Q: What chemical problem does this site on a bacterial DUF4410 domain-containing protein pose?

A: It mixes greasy side chains with charged ones across a helix, strands and loops. A binder has to cover the former without burying the latter unpartnered. Here computation, not measurement, supplies the structures and decides whether a change helps, harms or preserves binding.

Q: The target sequence is: MRALSPWGVAVLIFALFTGCGYSPVRPYIGRDFSLDILRNSTDEPLLYRAMEDSLAEVTGLRRTDAPVKVSIVITEFSERAQTVSAGGDPVREKLTLGFSWKVVGKDGKLLFKGAKRVTRSYPWSADIHTLDWSRRAAVKLLSNDAARALSDGLEDRP

The starting minibinder, of 83 residues, is: MSRREALERLREALIKVFSELVARAREELERAGGSLQDLQELVQEFYRKFRRAMREERSPEEYRRELEEALERRLEEVRRRAQ

How do they meet?

A: The binder's first helix lies against target Ile128 and Asp132, while its second extends from that region to Trp124 and Val91. Every change is made in the binder. Each trial is built on and compared with the best design so far, the reference.

Q: Trial 1 changes phenylalanine 18 to leucine, glutamine 44 to arginine and arginine 51 to lysine. The originals touch target Ile128, Trp124 and Glu79/Arg135, respectively. Does association become less stable?

A: Yes, far less stable by prediction, with no reliable bound arrangement. Reduced cover for Ile128 or altered charge placement could be responsible.

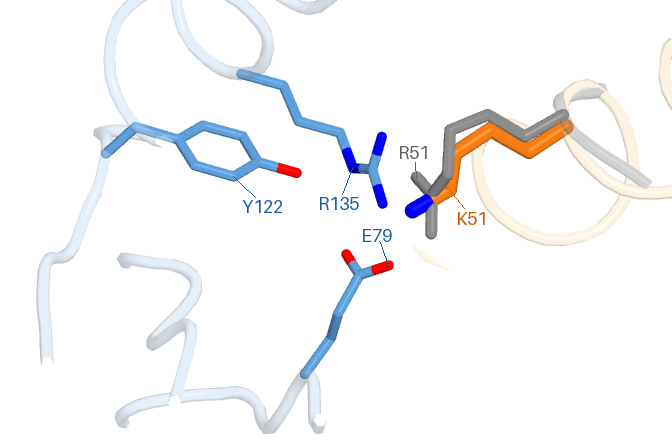
Arginine 51 to lysine, overlaid on the reference pose near target Glu79 and Arg135, with old side chains gray, new ones orange and target residues blue. Dashes in these pictures mark polar contacts in a single prediction; the text goes by what most predictions agree on, which may be fewer bonds.

Q: Trial 2 changes arginine 26 to lysine, leucine 39 to phenylalanine and glutamate 41 to leucine. Arg26 grazes target Ala126; the others lack lasting contacts. Does this favour binding or disfavour it?

A: The prediction favours it, making this the reference. Phe39 meets target Trp124, Leu41 meets Thr83 and Val91, and Lys26 stays clear. Binder Gln37 and Gln40 also gain Thr83 and Pro90, respectively. Broader nonpolar coverage probably helps.

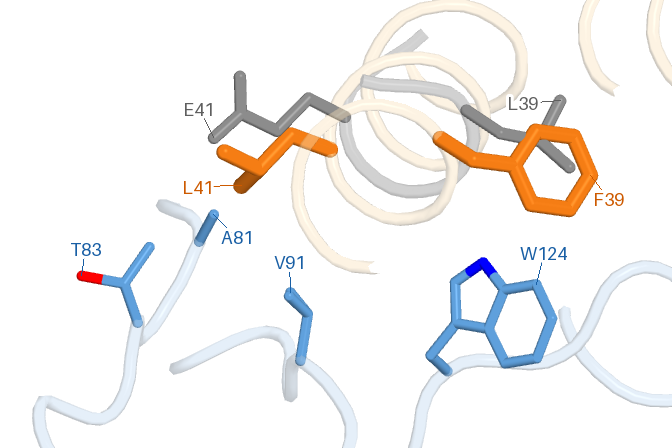
Glutamate 41 to leucine and leucine 39 to phenylalanine, with target Thr83, Val91 and Trp124.

Q: Trial 3 changes phenylalanine 18 to leucine, glutamine 40 to glutamate and arginine 48 to isoleucine. Phe18 covers target Ile128, Gln40 hydrogen-bonds to Val91's backbone beside Pro90 and Trp124, and Arg48 pairs with Glu93. Does the variant retain less affinity?

A: Yes, much less is predicted, and its placement is uncertain. Glutamate lacks glutamine's hydrogen-bond donor and isoleucine cannot form a salt bridge, so either may contribute.

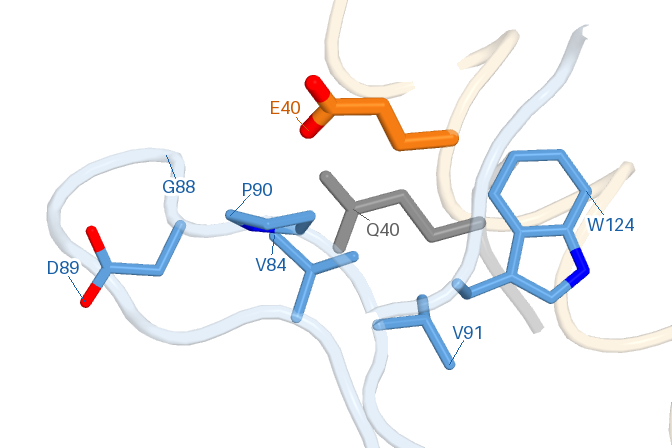
Glutamine 40 to glutamate, with target Pro90, Val91 and Trp124.

Q: Trial 4 changes phenylalanine 39 to isoleucine, leucine 41 to tyrosine and arginine 48 to tryptophan. These currently contact target Trp124, Thr83/Val91 and Glu93, respectively. Is it an upgrade?

A: No, it's a predicted downgrade. Tyr41 touches target Ala81 and Val91 and hydrogen-bonds to the Gln82 and Val84 backbone, while binder Gln37 moves from Thr83 to Val84. But Ile39 and Trp48 make no lasting contact, which apparently outweighs those additions.

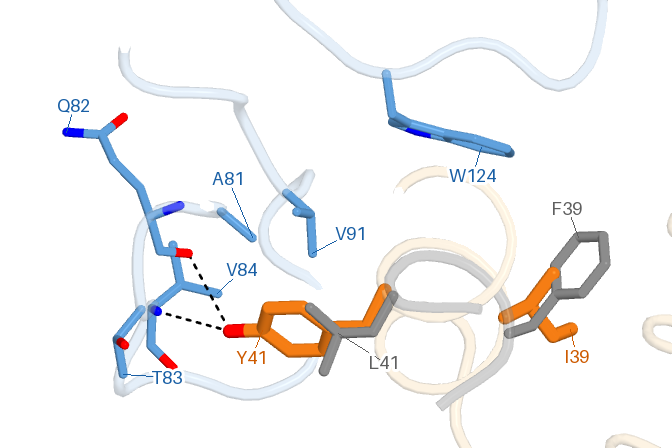
Leucine 41 to tyrosine and phenylalanine 39 to isoleucine, with target Gln82, Val84, Val91 and Trp124.

Q: Trial 5 changes isoleucine 15 to valine, leucine 41 to valine and tyrosine 47 to glutamate. Ile15 touches target Ile128, and Leu41 touches Thr83 and Val91. Tyr47 lies against Ile128, Leu131, Asp132 and Arg135, hydrogen-bonding to Asp132. What is the net effect?

A: A large predicted loss, without a dependable pose. All three side chains shrink, and Glu47 would probably bring negative charge near target Asp132.

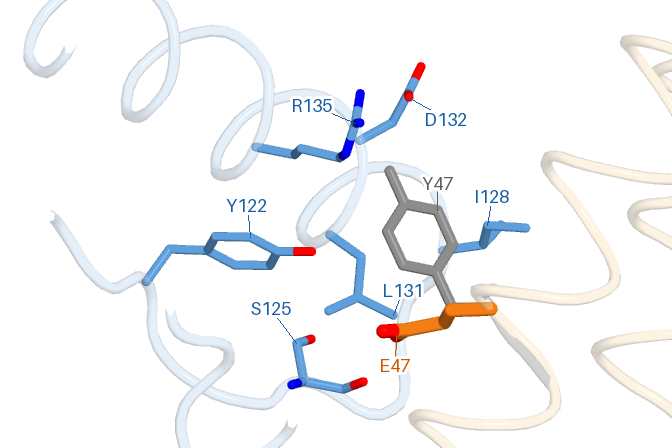
Tyrosine 47 to glutamate, overlaid on the reference pose near target Ile128, Leu131, Asp132 and Arg135.

Q: Trial 6 changes glutamine 37 to isoleucine, tyrosine 47 to glutamate and arginine 51 to glutamine. The originals contact target Thr83, the helix around Asp132, and Glu79/Arg135, respectively. Is association destabilised?

A: Yes, severely in the model, which cannot settle on a complex. Removing both the ring and the partner for target Glu79 is a plausible cause.

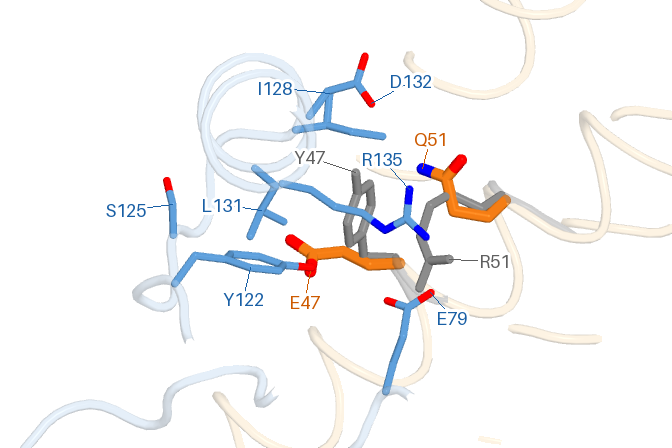
Tyrosine 47 to glutamate and arginine 51 to glutamine, overlaid on the reference pose near target Glu79, Asp132 and Arg135.

Q: Trial 7 changes phenylalanine 18 to leucine, glutamine 44 to alanine and arginine 48 to lysine. Phe18 covers target Ile128, Gln44 now only skims the patch around Trp124, and Arg48 pairs with Glu93. Is binding favoured or disfavoured?

A: Strongly disfavoured, by prediction, with no trustworthy pose. Lysine keeps the charge, so suspicion leans toward lost bulk, especially as Leu18 recurs from earlier losses.

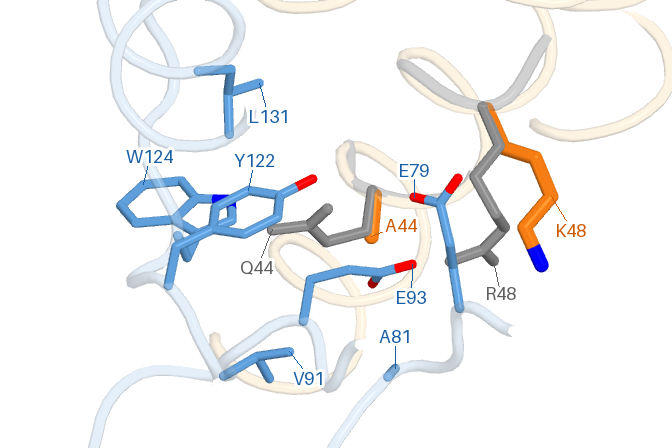
Glutamine 44 to alanine and arginine 48 to lysine, overlaid on the reference pose near target Glu93 and Trp124.

Q: Trial 8 changes glutamine 37 to alanine, glutamine 40 to lysine and valine 43 to alanine. Gln37 touches target Thr83, Gln40 bonds to Val91's backbone, and both Gln40 and Val43 rest on Trp124. Is less affinity retained?

A: Yes, far less is expected, and no clear docking emerges. The alanines offer less surface, and lysine may suit these nonpolar surroundings poorly.

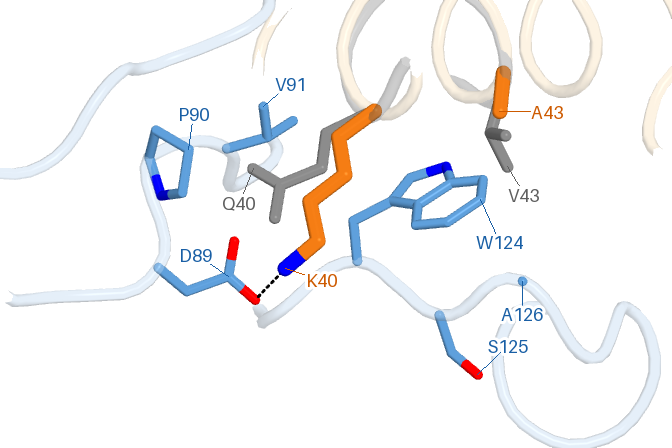
Glutamine 40 to lysine and valine 43 to alanine, with target Pro90, Val91 and Trp124.

Q: Trial 9 changes isoleucine 15 to serine, tyrosine 47 to glutamate and arginine 51 to lysine. Ile15 and Tyr47 both cover target Ile128, while Arg51 pairs with Glu79. Does it upgrade the reference?

A: No, it's a steep predicted downgrade, with the geometry unresolved. Serine and glutamate would give target Ile128 polar neighbours in place of hydrophobic ones, a likely penalty.

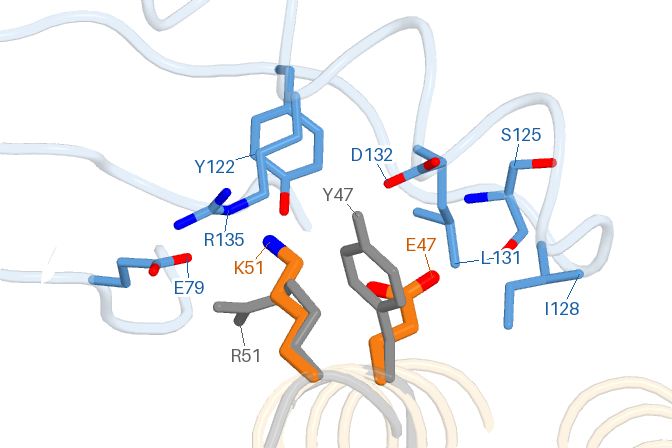
Tyrosine 47 to glutamate and arginine 51 to lysine, overlaid on the reference pose near target Glu79, Ile128 and Asp132.

Q: Trial 10 changes glutamine 37 to glutamate, tyrosine 47 to valine and phenylalanine 50 to tyrosine. Gln37 touches target Thr83, both rings touch Ile128, and Tyr47 bonds to Asp132. What happens to binding overall?

A: A large net loss is computed, with no convincing pose. Valine is hydrophobic but lacks tyrosine's reach and hydroxyl, suggesting that greasiness alone is insufficient at 47, though the other changes may contribute.

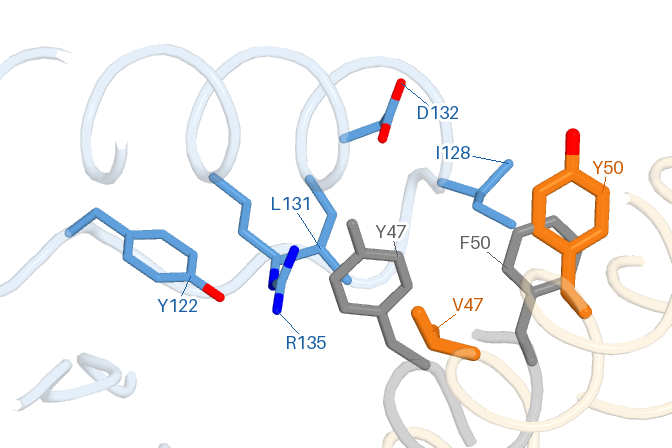
Tyrosine 47 to valine and phenylalanine 50 to tyrosine, with target Ile128, Leu131 and Asp132.

Q: Trial 11 changes arginine 11 to lysine, isoleucine 15 to phenylalanine and arginine 48 to methionine. The arginines pair with target Asp132 and Glu93, respectively, and Ile15 touches Ile128. Does association lose stability?

A: Yes, it is predicted to. Lys11 keeps its salt bridge, though near target Arg136's like charge, and Phe15 spreads across Ile128, His129 and Asp132. Binder Gln40 gains a backbone hydrogen bond with Trp124. However, Met48 abandons Glu93, and binder Gln37 and Leu41 lose their contacts at Thr83 and Val91, probably the greater cost.

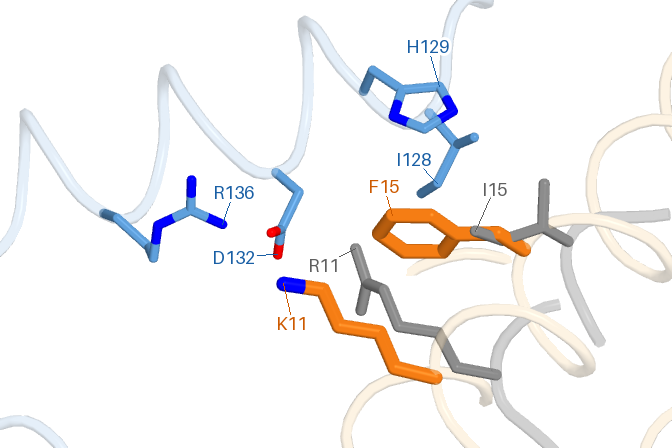
Isoleucine 15 to phenylalanine and arginine 11 to lysine, with target Ile128, His129, Asp132 and Arg136.

Q: Trial 12 changes glutamine 37 to methionine, glutamine 44 to alanine and phenylalanine 50 to serine. The originals touch target Thr83, brush the Trp124 patch and cover Ile128, respectively. Does this favour binding?

A: The prediction heavily disfavours it and leaves the pose in doubt. Replacing a ring with small, polar serine may expose target Ile128 or loosen the binder's own core.

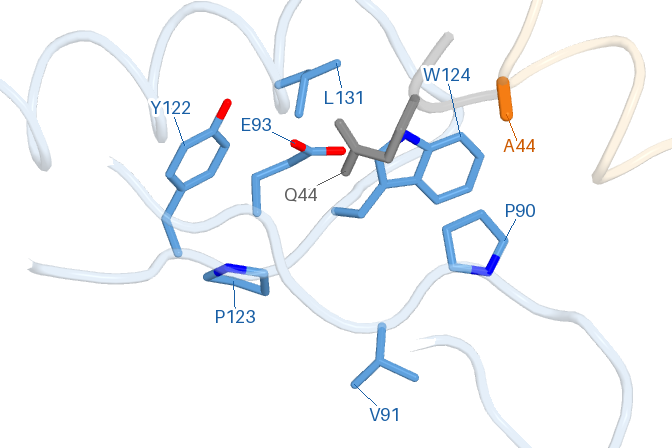
Glutamine 44 to alanine, with target Val91, Tyr122 and Trp124.

Q: Trial 13 changes phenylalanine 18 to leucine, glutamine 44 to glutamate and tyrosine 47 to leucine. Both rings rest on target Ile128, and Gln44 lightly touches Glu93 and its neighbours. Does the variant hold less affinity?

A: Yes, far less in the prediction, which finds no secure placement. The leucines may underfill the space around target Ile128, and Glu44 could repel Glu93.

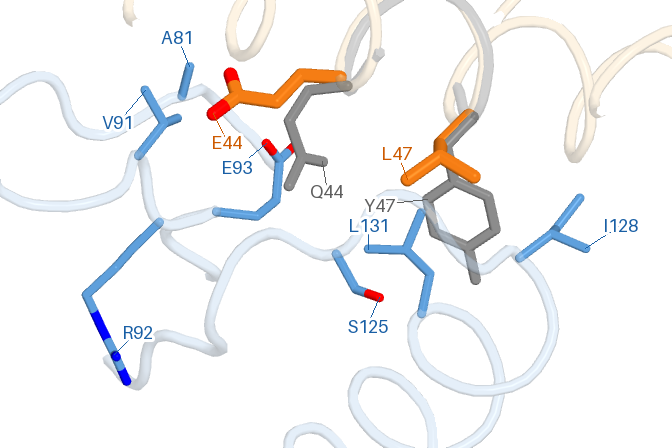
Tyrosine 47 to leucine and glutamine 44 to glutamate, overlaid on the reference pose near target Glu93, Ile128 and Leu131.

Q: Trial 14 changes phenylalanine 18 to tryptophan, glutamine 40 to serine and tyrosine 47 to isoleucine. Phe18 covers target Ile128, while Gln40 and Tyr47 hydrogen-bond to Val91 and Asp132, respectively. Is this an upgrade?

A: No, a major downgrade is predicted, without a credible pose. Both hydrogen bonds are at risk. With leucine and tryptophan each appearing in losses, position 18 may need a particular shape more than bulk.

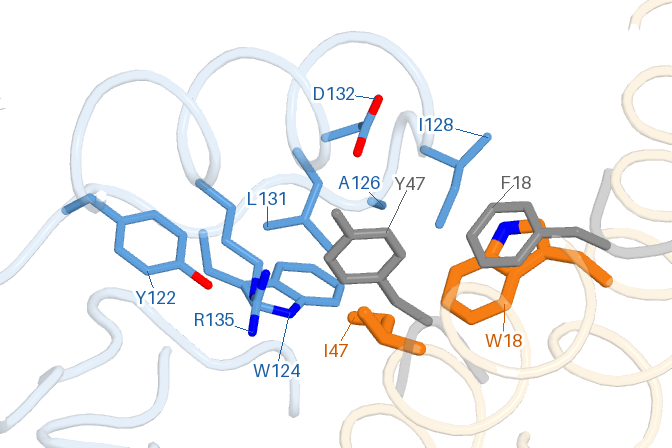
Tyrosine 47 to isoleucine and phenylalanine 18 to tryptophan, with target Ile128, Leu131 and Asp132.

Q: Trial 15 changes glutamate 28 to alanine, glutamine 37 to glutamate and glutamine 44 to phenylalanine. Glu28 has no lasting contact, Gln37 touches target Thr83, and Gln44 skims the Trp124 patch. What is the net effect?

A: A predicted gain, and this becomes the reference. Phe44 nestles against target Val91, Arg92, Glu93, Tyr122 and Trp124. Ala28 stays clear and Glu37 only grazes Thr83 and Val91, so the ring filling a loosely occupied patch is the likeliest explanation, although it is not tested alone.

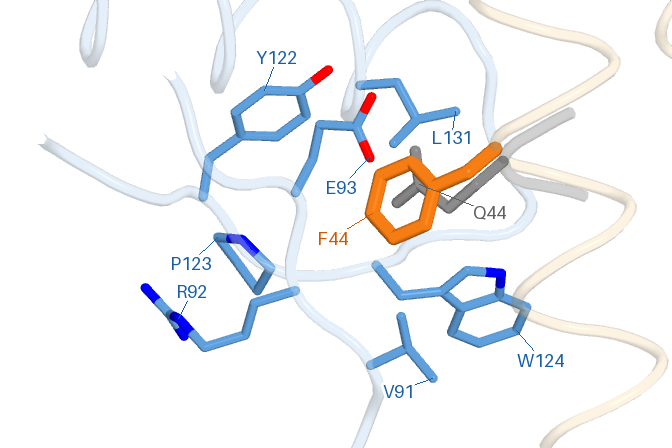
Glutamine 44 to phenylalanine, with target Val91, Arg92, Glu93, Tyr122 and Trp124.

Q: Trial 16 changes arginine 11 to glutamate, phenylalanine 50 to leucine and arginine 51 to tyrosine. Arg11 pairs with target Asp132, Phe50 covers Ile128, and Arg51, no longer paired with Glu79, lies against Arg135 despite their like charges. Is association less stable?

A: Yes, much less in the calculation, and the pose is unreliable. Glu11 would turn attraction to target Asp132 into repulsion, perhaps compounded by thinner cover for Ile128.

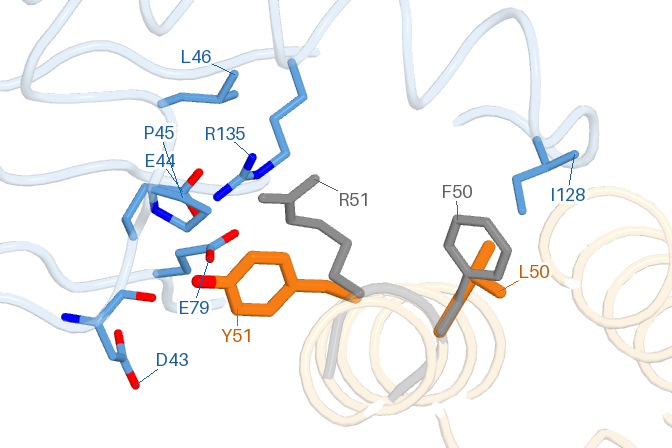
Arginine 51 to tyrosine and phenylalanine 50 to leucine, overlaid on the reference pose near target Glu79, Ile128 and Arg135.

Q: Trial 17 changes phenylalanine 44 to alanine, tyrosine 47 to valine and phenylalanine 50 to tryptophan. Phe44 fills the target's Trp124 patch, Tyr47 spans Tyr122 and the helix around Asp132, and Phe50 touches Ile128. Which way does binding go?

A: It is sharply disfavoured in the model, with no well-defined complex. Two central rings disappear, and a larger one at 50 seems unable to compensate.

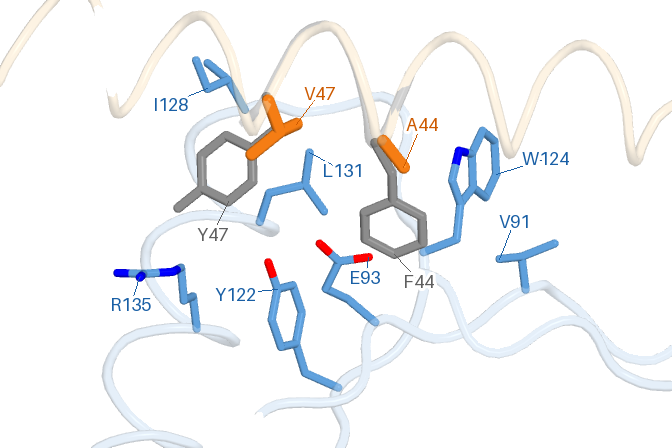
Tyrosine 47 to valine and phenylalanine 44 to alanine, overlaid on the reference pose near target Tyr122, Trp124 and Ile128.

Q: Trial 18 changes serine 19 to glutamate, phenylalanine 39 to leucine and phenylalanine 44 to asparagine. Ser19 has no lasting contact, and both rings lie on target Trp124. Is less affinity retained?

A: Yes, less is predicted, and the binder shifts. Asn44 hydrogen-bonds to target Glu79, Glu93 and Trp124, but Leu39 disengages and Glu19 approaches Asp127's like charge. Binder Gln40, Val43 and Arg48 gain Ala81, Ala126 and Glu79, respectively, while Gln40's bond to Val91, Leu41's contact there and Tyr47's with Ile128 vanish. The new polar links apparently cannot replace the lost packing.

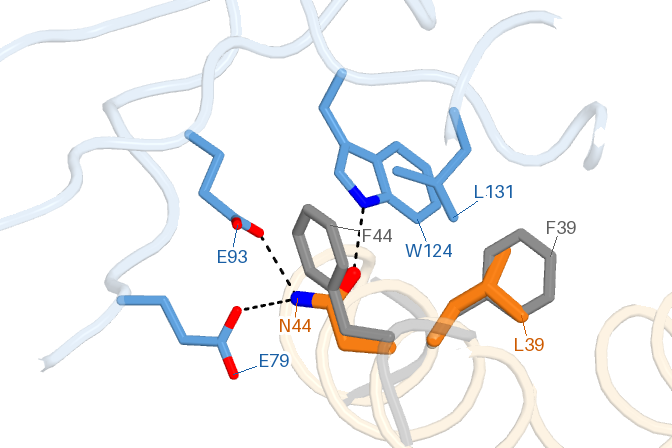
Phenylalanine 44 to asparagine and phenylalanine 39 to leucine, with the reference binder overlaid on the new pose near target Glu79, Glu93 and Trp124.

Q: Which design comes out best?

A: The trial 15 design, carrying Lys26, Phe39 and Leu41 from trial 2 plus Ala28, Glu37 and Phe44. It is predicted to bind far better than the start, with a confidently modelled interface. Its sequence is: MSRREALERLREALIKVFSELVARAKEALERAGGSLEDFQLLVFEFYRKFRRAMREERSPEEYRRELEEALERRLEEVRRRAQ

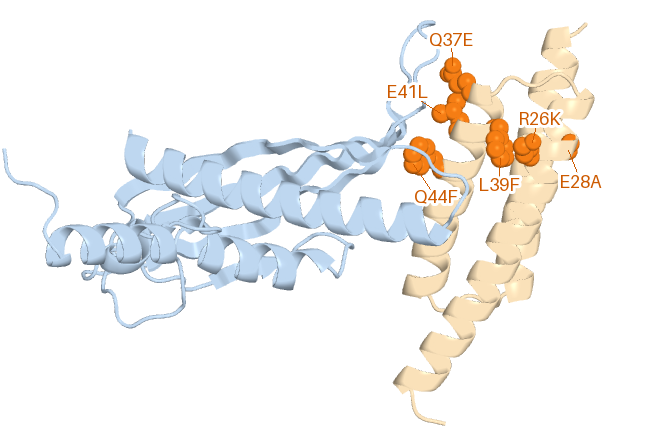
The final complex, with the target pale blue, the binder pale orange and side chains that differ from the start as orange spheres.

Q: What does this target want from a binder?

A: The predictions favour covering two hydrophobic patches. Target Ile128 takes binder Ile15, Phe18, Phe50 and Tyr47, whose hydroxyl also serves Asp132. Target Trp124 and Val91 take rings at 39 and 44, aliphatic side chains at 41 and 43, and Gln40 with its hydrogen bond to the target backbone. At the edges, positive charges at binder 11 and 48 pair with target Asp132 and Glu93, and Arg51 lies along Arg135.

Because changes come in groups, individual roles remain inferences. Still, the predictions argue against replacing the rings at 18, 47 and 50, shrinking those at 39 and 44, altering Gln40, neutralising 48 or placing acids beside the target's own.